Scientist: The target is a GRAM domain-containing protein from Bacillota.

Target sequence: MGGAYSASLCRGGITGGCLTIQPGGLLFTTQKIQVPRDKRRIFIPFADLRGVGPSRVFGFPAVRLETGAQGWEFVIFRRAAFLRELRSCWLGREISF

Starting minibinder: DKELEEMVKFYTKYLQNKYGVEIIFSKDGRYVFIRDKKNPSRRTTVEIDTYIVMIKELKRELQ

Predicted structure:
């Protein structure tokens, strides 16, 4: 069980929510009722991650997550701590079937 | 609250000056519109409560 981080999804607009490091992946959740229900929870498996790094969105500190299907970008609270924990969880797990 | 408003104004000006963005608050105070001055097609909308959270994060990162 990893940490929970205040985070805002940057896709079209900026949507406030929470990004949680879980066993096997990252979970973004939002309580914004105007967001369609199928977009209020987004799970990004570690198996899909190809790259993680710092970025900026209109001057705000952010992280960028690269997957095979698309990139994800989040403005995030405590960015250095998040990246440190994510890399530990992601790189400390072998992706195998 | 007055301290929160002053903080938001200060860091909004910081963003505009340092990162070349234009930031406009909606008349009803519910939304913030942000665009890149050099590339105005780069723009977004964010609700005010989310913007305040993002400003607090910016403040923490600069301290």

Colleague: All structures here, and all verdicts on whether binding rises, falls or holds, are computed rather than measured.

Scientist: Would T50I in the binder likely compromise its hold on the target?

Colleague: Yes, that is the prediction. Either side chain lies against target G16 from the second helix, but the mutant loses hydrogen bonds from binder T44, T45 and E47 to target G12, I14 and Q34. The larger isoleucine may nudge the neighbouring strand out of place.

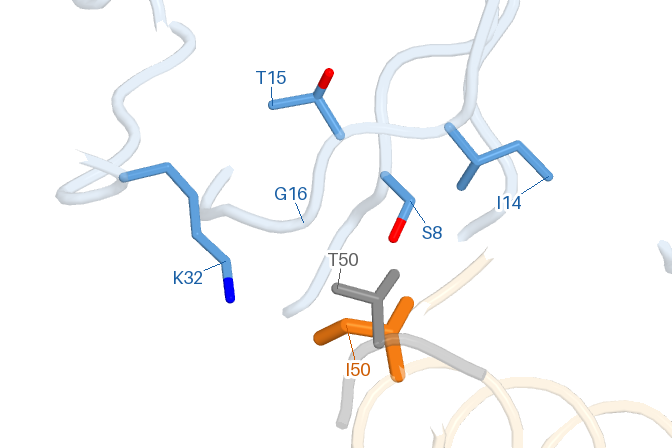
T50I near target G16, with the old side chain gray, the new one orange and target residues blue. Each close-up shows one of several predicted models, with close polar atoms joined by dashes; the text counts only contacts that most of the models share.

Scientist: Tell me what E47A does to predicted affinity.

Colleague: Lowers it. E47, on the binder's third strand, rests against target K32, forms a salt bridge with it and hydrogen-bonds to target Q34. Alanine has no polar group and only grazes K32.

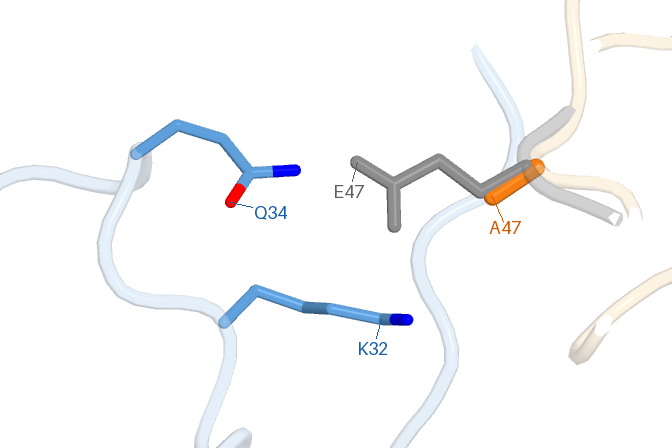
E47A with target K32 and Q34.

Scientist: Is complex formation favoured or disfavoured by T50H?

Colleague: Strongly disfavoured, by prediction. Histidine keeps the contact with target G16 and adds a hydrogen bond to target S8. However, binder T44 and T45 lose their bonds to the target backbone, and E47 no longer nestles against target K32. As with isoleucine, the site seems short of room.

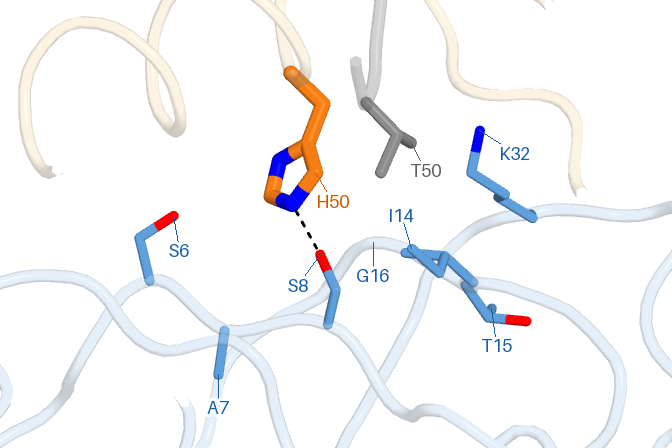
T50H with target S8 and G16.

Scientist: Would T44I likely loosen the binder's grip?

Colleague: Yes, probably by a lot. T44, on the third strand, touches target I14 and F58 and hydrogen-bonds to the backbone of target G12. Isoleucine keeps the nonpolar contacts and adds target G13, but cannot make that bond. The backbone link between binder T45 and target I14 also goes, perhaps because the extra bulk separates the chains.

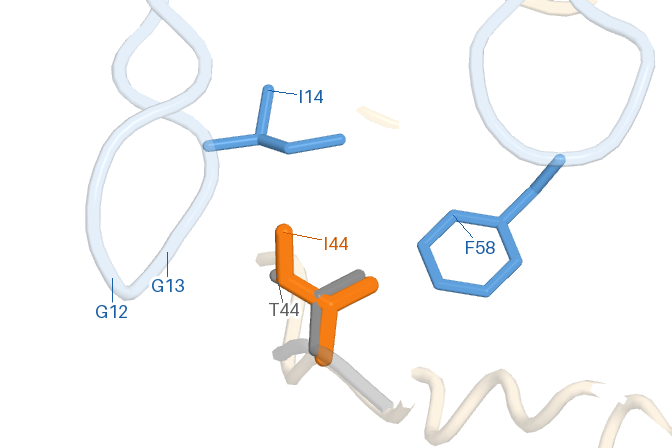
T44I among target G12, G13, I14 and F58.

Scientist: What does E47R do to expected affinity?

Colleague: Reduces it. The salt bridge to target K32 and the hydrogen bond to Q34 give way to a positive charge beside a lysine, which presumably repels. Binder T44 and T45 also lose their bonds to the target backbone, and T50 leaves target G16.

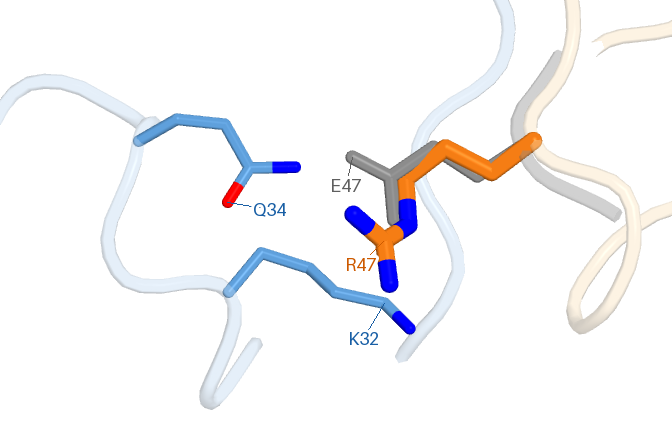
E47R with target K32 and Q34.

Scientist: Does R60E favour or disfavour the complex?

Colleague: It is predicted to favour it. Both side chains lean on target F77 from the second helix, so the contacts don't explain the gain. A negative charge may sit better near target R78. This mutant becomes the template, the design that further mutations are made on and compared with.

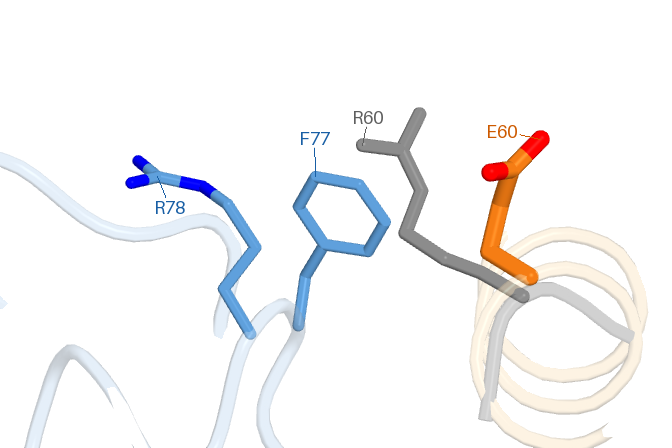
R60E with target F77 and R78.

Scientist: On this template, would T44I likely compromise the hold?

Colleague: Yes, the predicted loss is again large. Isoleucine touches target G13, I14 and F58 while giving up the bond to G12. This time the other casualty is the template's hydrogen bond from binder Y19 to target R56.

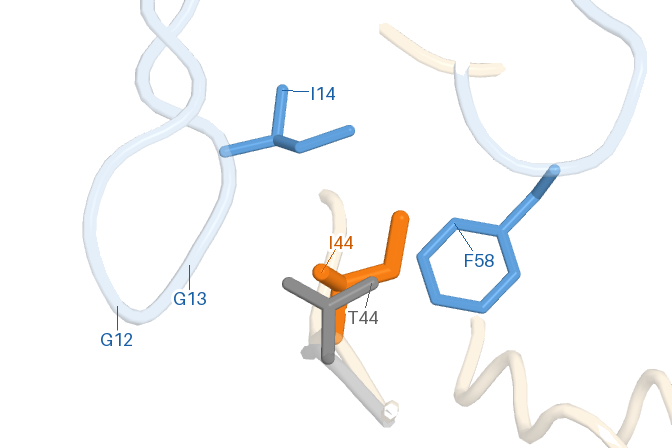
T44I on the R60E template, with target G12, G13, I14 and F58.

Scientist: Tell me how D36K affects modelled affinity.

Colleague: It falls. On the second strand, aspartate only brushes target F58, whereas the longer lysine lies against it. Binder T44 gains contact with target G13 but loses its hydrogen bond to G12, which may outweigh the added packing.

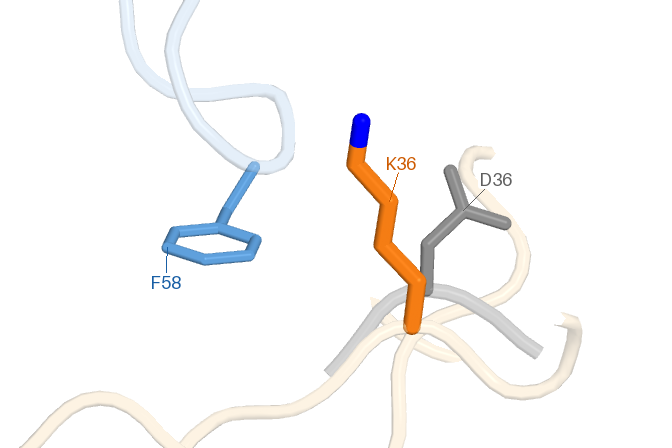
D36K beside target F58.

Scientist: Is complex formation favoured or disfavoured by R43T, E47K, T50I and L58Y together?

Colleague: Heavily disfavoured in the prediction, with no reliable placement of the binder from which to read new contacts. In the template, R43 skims target G12 and F58, E47 bonds to K32 and Q34, T50 meets G16 and L58 meets P61. Lysine facing K32 is a suspect, as is T50I given its showing alone, but the blame can't be apportioned.

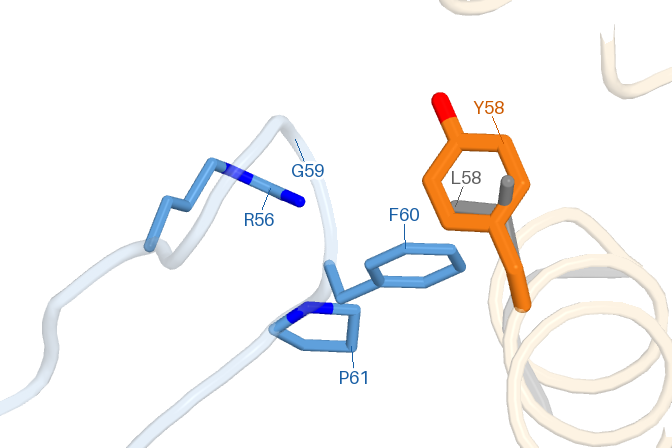
L58Y with target R56, G59, F60 and P61.

Scientist: Would E57N likely weaken the hold?

Colleague: Unlikely; it would probably tighten. In the template, E57 on the second helix hydrogen-bonds to target S6 and touches F77. Asparagine keeps only the F77 contact, so the contacts offer no clear reason. A shorter, neutral side chain may be easier to accommodate beside that ring. E57N joins R60E in the template.

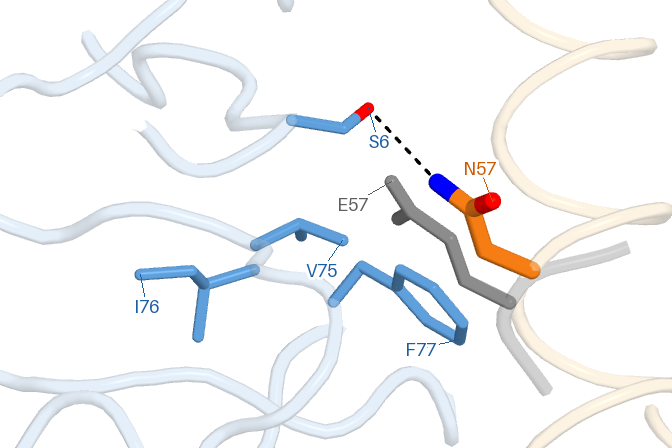
E57N with target S6 and F77.

Scientist: What does L58H do to predicted affinity?

Colleague: Lowers it. Leucine on the second helix rests on target P61. Histidine touches both P61 and F60, and binder E61 gains a hydrogen bond to the backbone of target R79. Despite those additions, a polar ring probably suits this nonpolar patch less well.

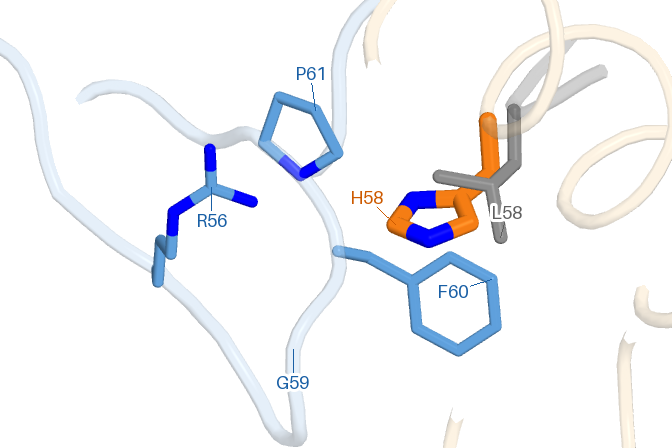
L58H with target F60 and P61.

Scientist: Is the complex favoured or disfavoured by L15Y?

Colleague: Sharply disfavoured, as modelled. L15, in the first helix, covers target G59 and F60. Tyrosine keeps both, reaches F58 and hydrogen-bonds to its backbone. But binder Y19 loses its packing and hydrogen bond with target R56, and T44 loses its bond to target G12. The large ring may displace its neighbours.

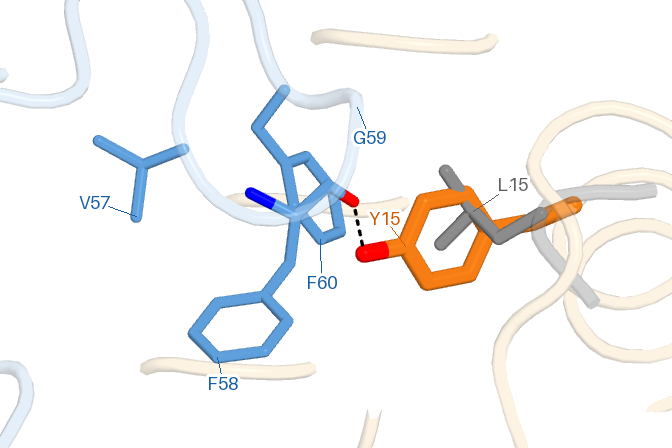
L15Y with target F58, G59 and F60.

Scientist: Would E47Q likely compromise the hold?

Colleague: Unlikely; it probably stays about the same. Glutamine gives up the salt bridge and the bond to target Q34, yet still lies along target K32 and hydrogen-bonds to it. Taken with alanine and arginine, this suggests that a polar partner for K32 matters more than a negative charge. The template keeps E47.

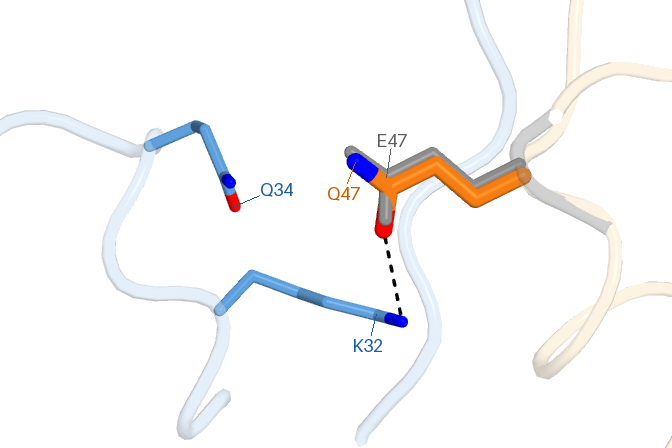
E47Q with target K32 and Q34.

Scientist: Tell me what D36K, R42I, T44V and N57A together do to affinity.

Colleague: They are predicted to raise it. K36 and the loop residue I42 both settle against target F58, which their predecessors hardly reached. V44 touches target G13, I14 and F58, and A57 retains the contact with target F77. The bond from position 44 to target G12 is lost, as is the backbone link from binder T45 to target I14.

Scientist: How does that square with D36K and T44I alone?

Colleague: Fuller nonpolar cover of F58 may make up for the lost bonds, and valine, being about threonine's size, may fit where isoleucine crowds. No single mutation can take the credit, and all four enter the template.

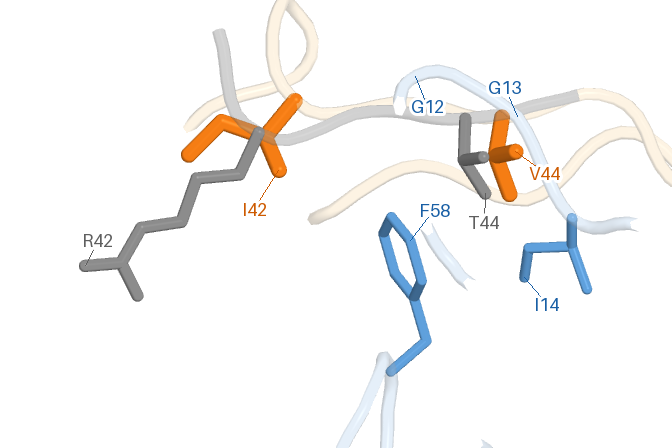
T44V and R42I with target G12, G13, I14 and F58.

Scientist: Is complex formation favoured or disfavoured by L15I?

Colleague: Neither; the prediction is about unchanged. Isoleucine covers target G59 and F60 as leucine does, with the same size and nonpolar character. The template keeps L15.

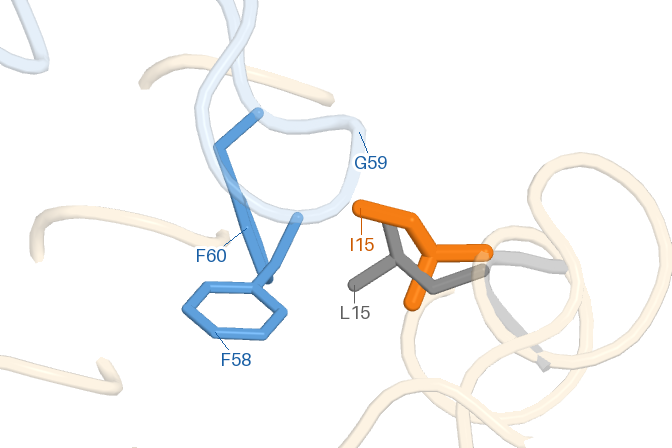
L15I with target G59 and F60.

Scientist: Would L15Y likely compromise the hold of this template?

Colleague: Yes, a weaker hold is expected. Tyrosine again adds packing and a hydrogen bond at target F58 to the G59 and F60 contacts. Meanwhile binder Y19 stops resting on target R56, and binder V21 comes away from F58. Crowding would fit both tyrosine results and the tolerance of isoleucine.

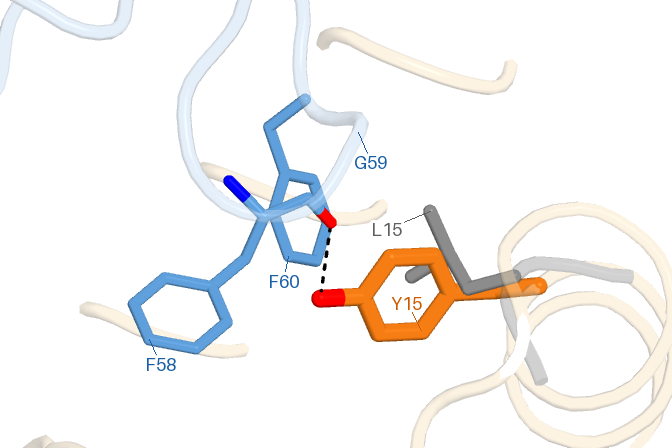
L15Y on the updated template, with target F58, G59 and F60.

Scientist: Which design comes out best overall?

Colleague: The one carrying D36K, R42I, T44V, E57A and R60E relative to the start. It is predicted to bind far better than the starting design, with a confidently modelled interface.

Final sequence: DKELEEMVKFYTKYLQNKYGVEIIFSKDGRYVFIRKKKNPSIRVTVEIDTYIVMIKALKEELQ

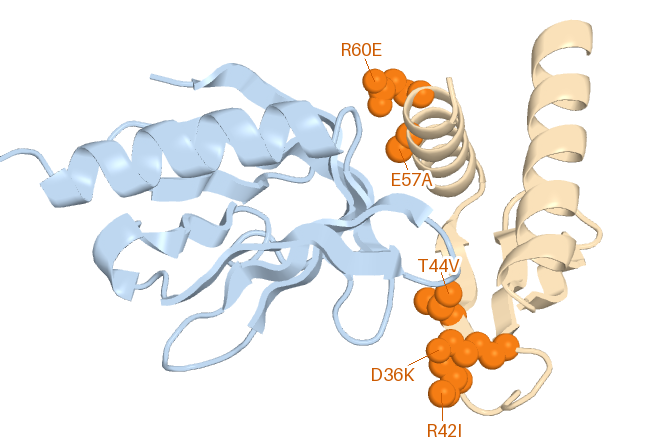
The whole final complex, with the target pale blue, the binder pale orange and side chains that differ from the start as orange spheres.

Scientist: So what does this target want from a binder?

Colleague: The predictions favour close nonpolar cover of target I14, F58, G59, F60 and P61. Binder V21, I34, K36, I42 and V44 surround F58, while V44, V46 and M54 meet I14. Y51, M54 and I55 lie against F60, though these positions were not varied. Position 15 suits leucine or isoleucine over G59 and F60, and position 58 prefers leucine to histidine at P61.

Around that core, they favour polar partners for the target's positive residues. Target K32 suits glutamate or glutamine at binder position 47 and also pairs with D49. Binder Y19 hydrogen-bonds to target R56, and E61 forms salt bridges with R56 and R79. Near target F77 and R78, a short neutral residue at 57 and glutamate at 60 fare well.

They disfavour a positive charge or alanine facing K32, as well as extra bulk in tight places: tyrosine at 15, isoleucine at 44, and isoleucine or histidine in place of threonine at 50. A new contact is a poor bargain when the side chain making it unseats its neighbours.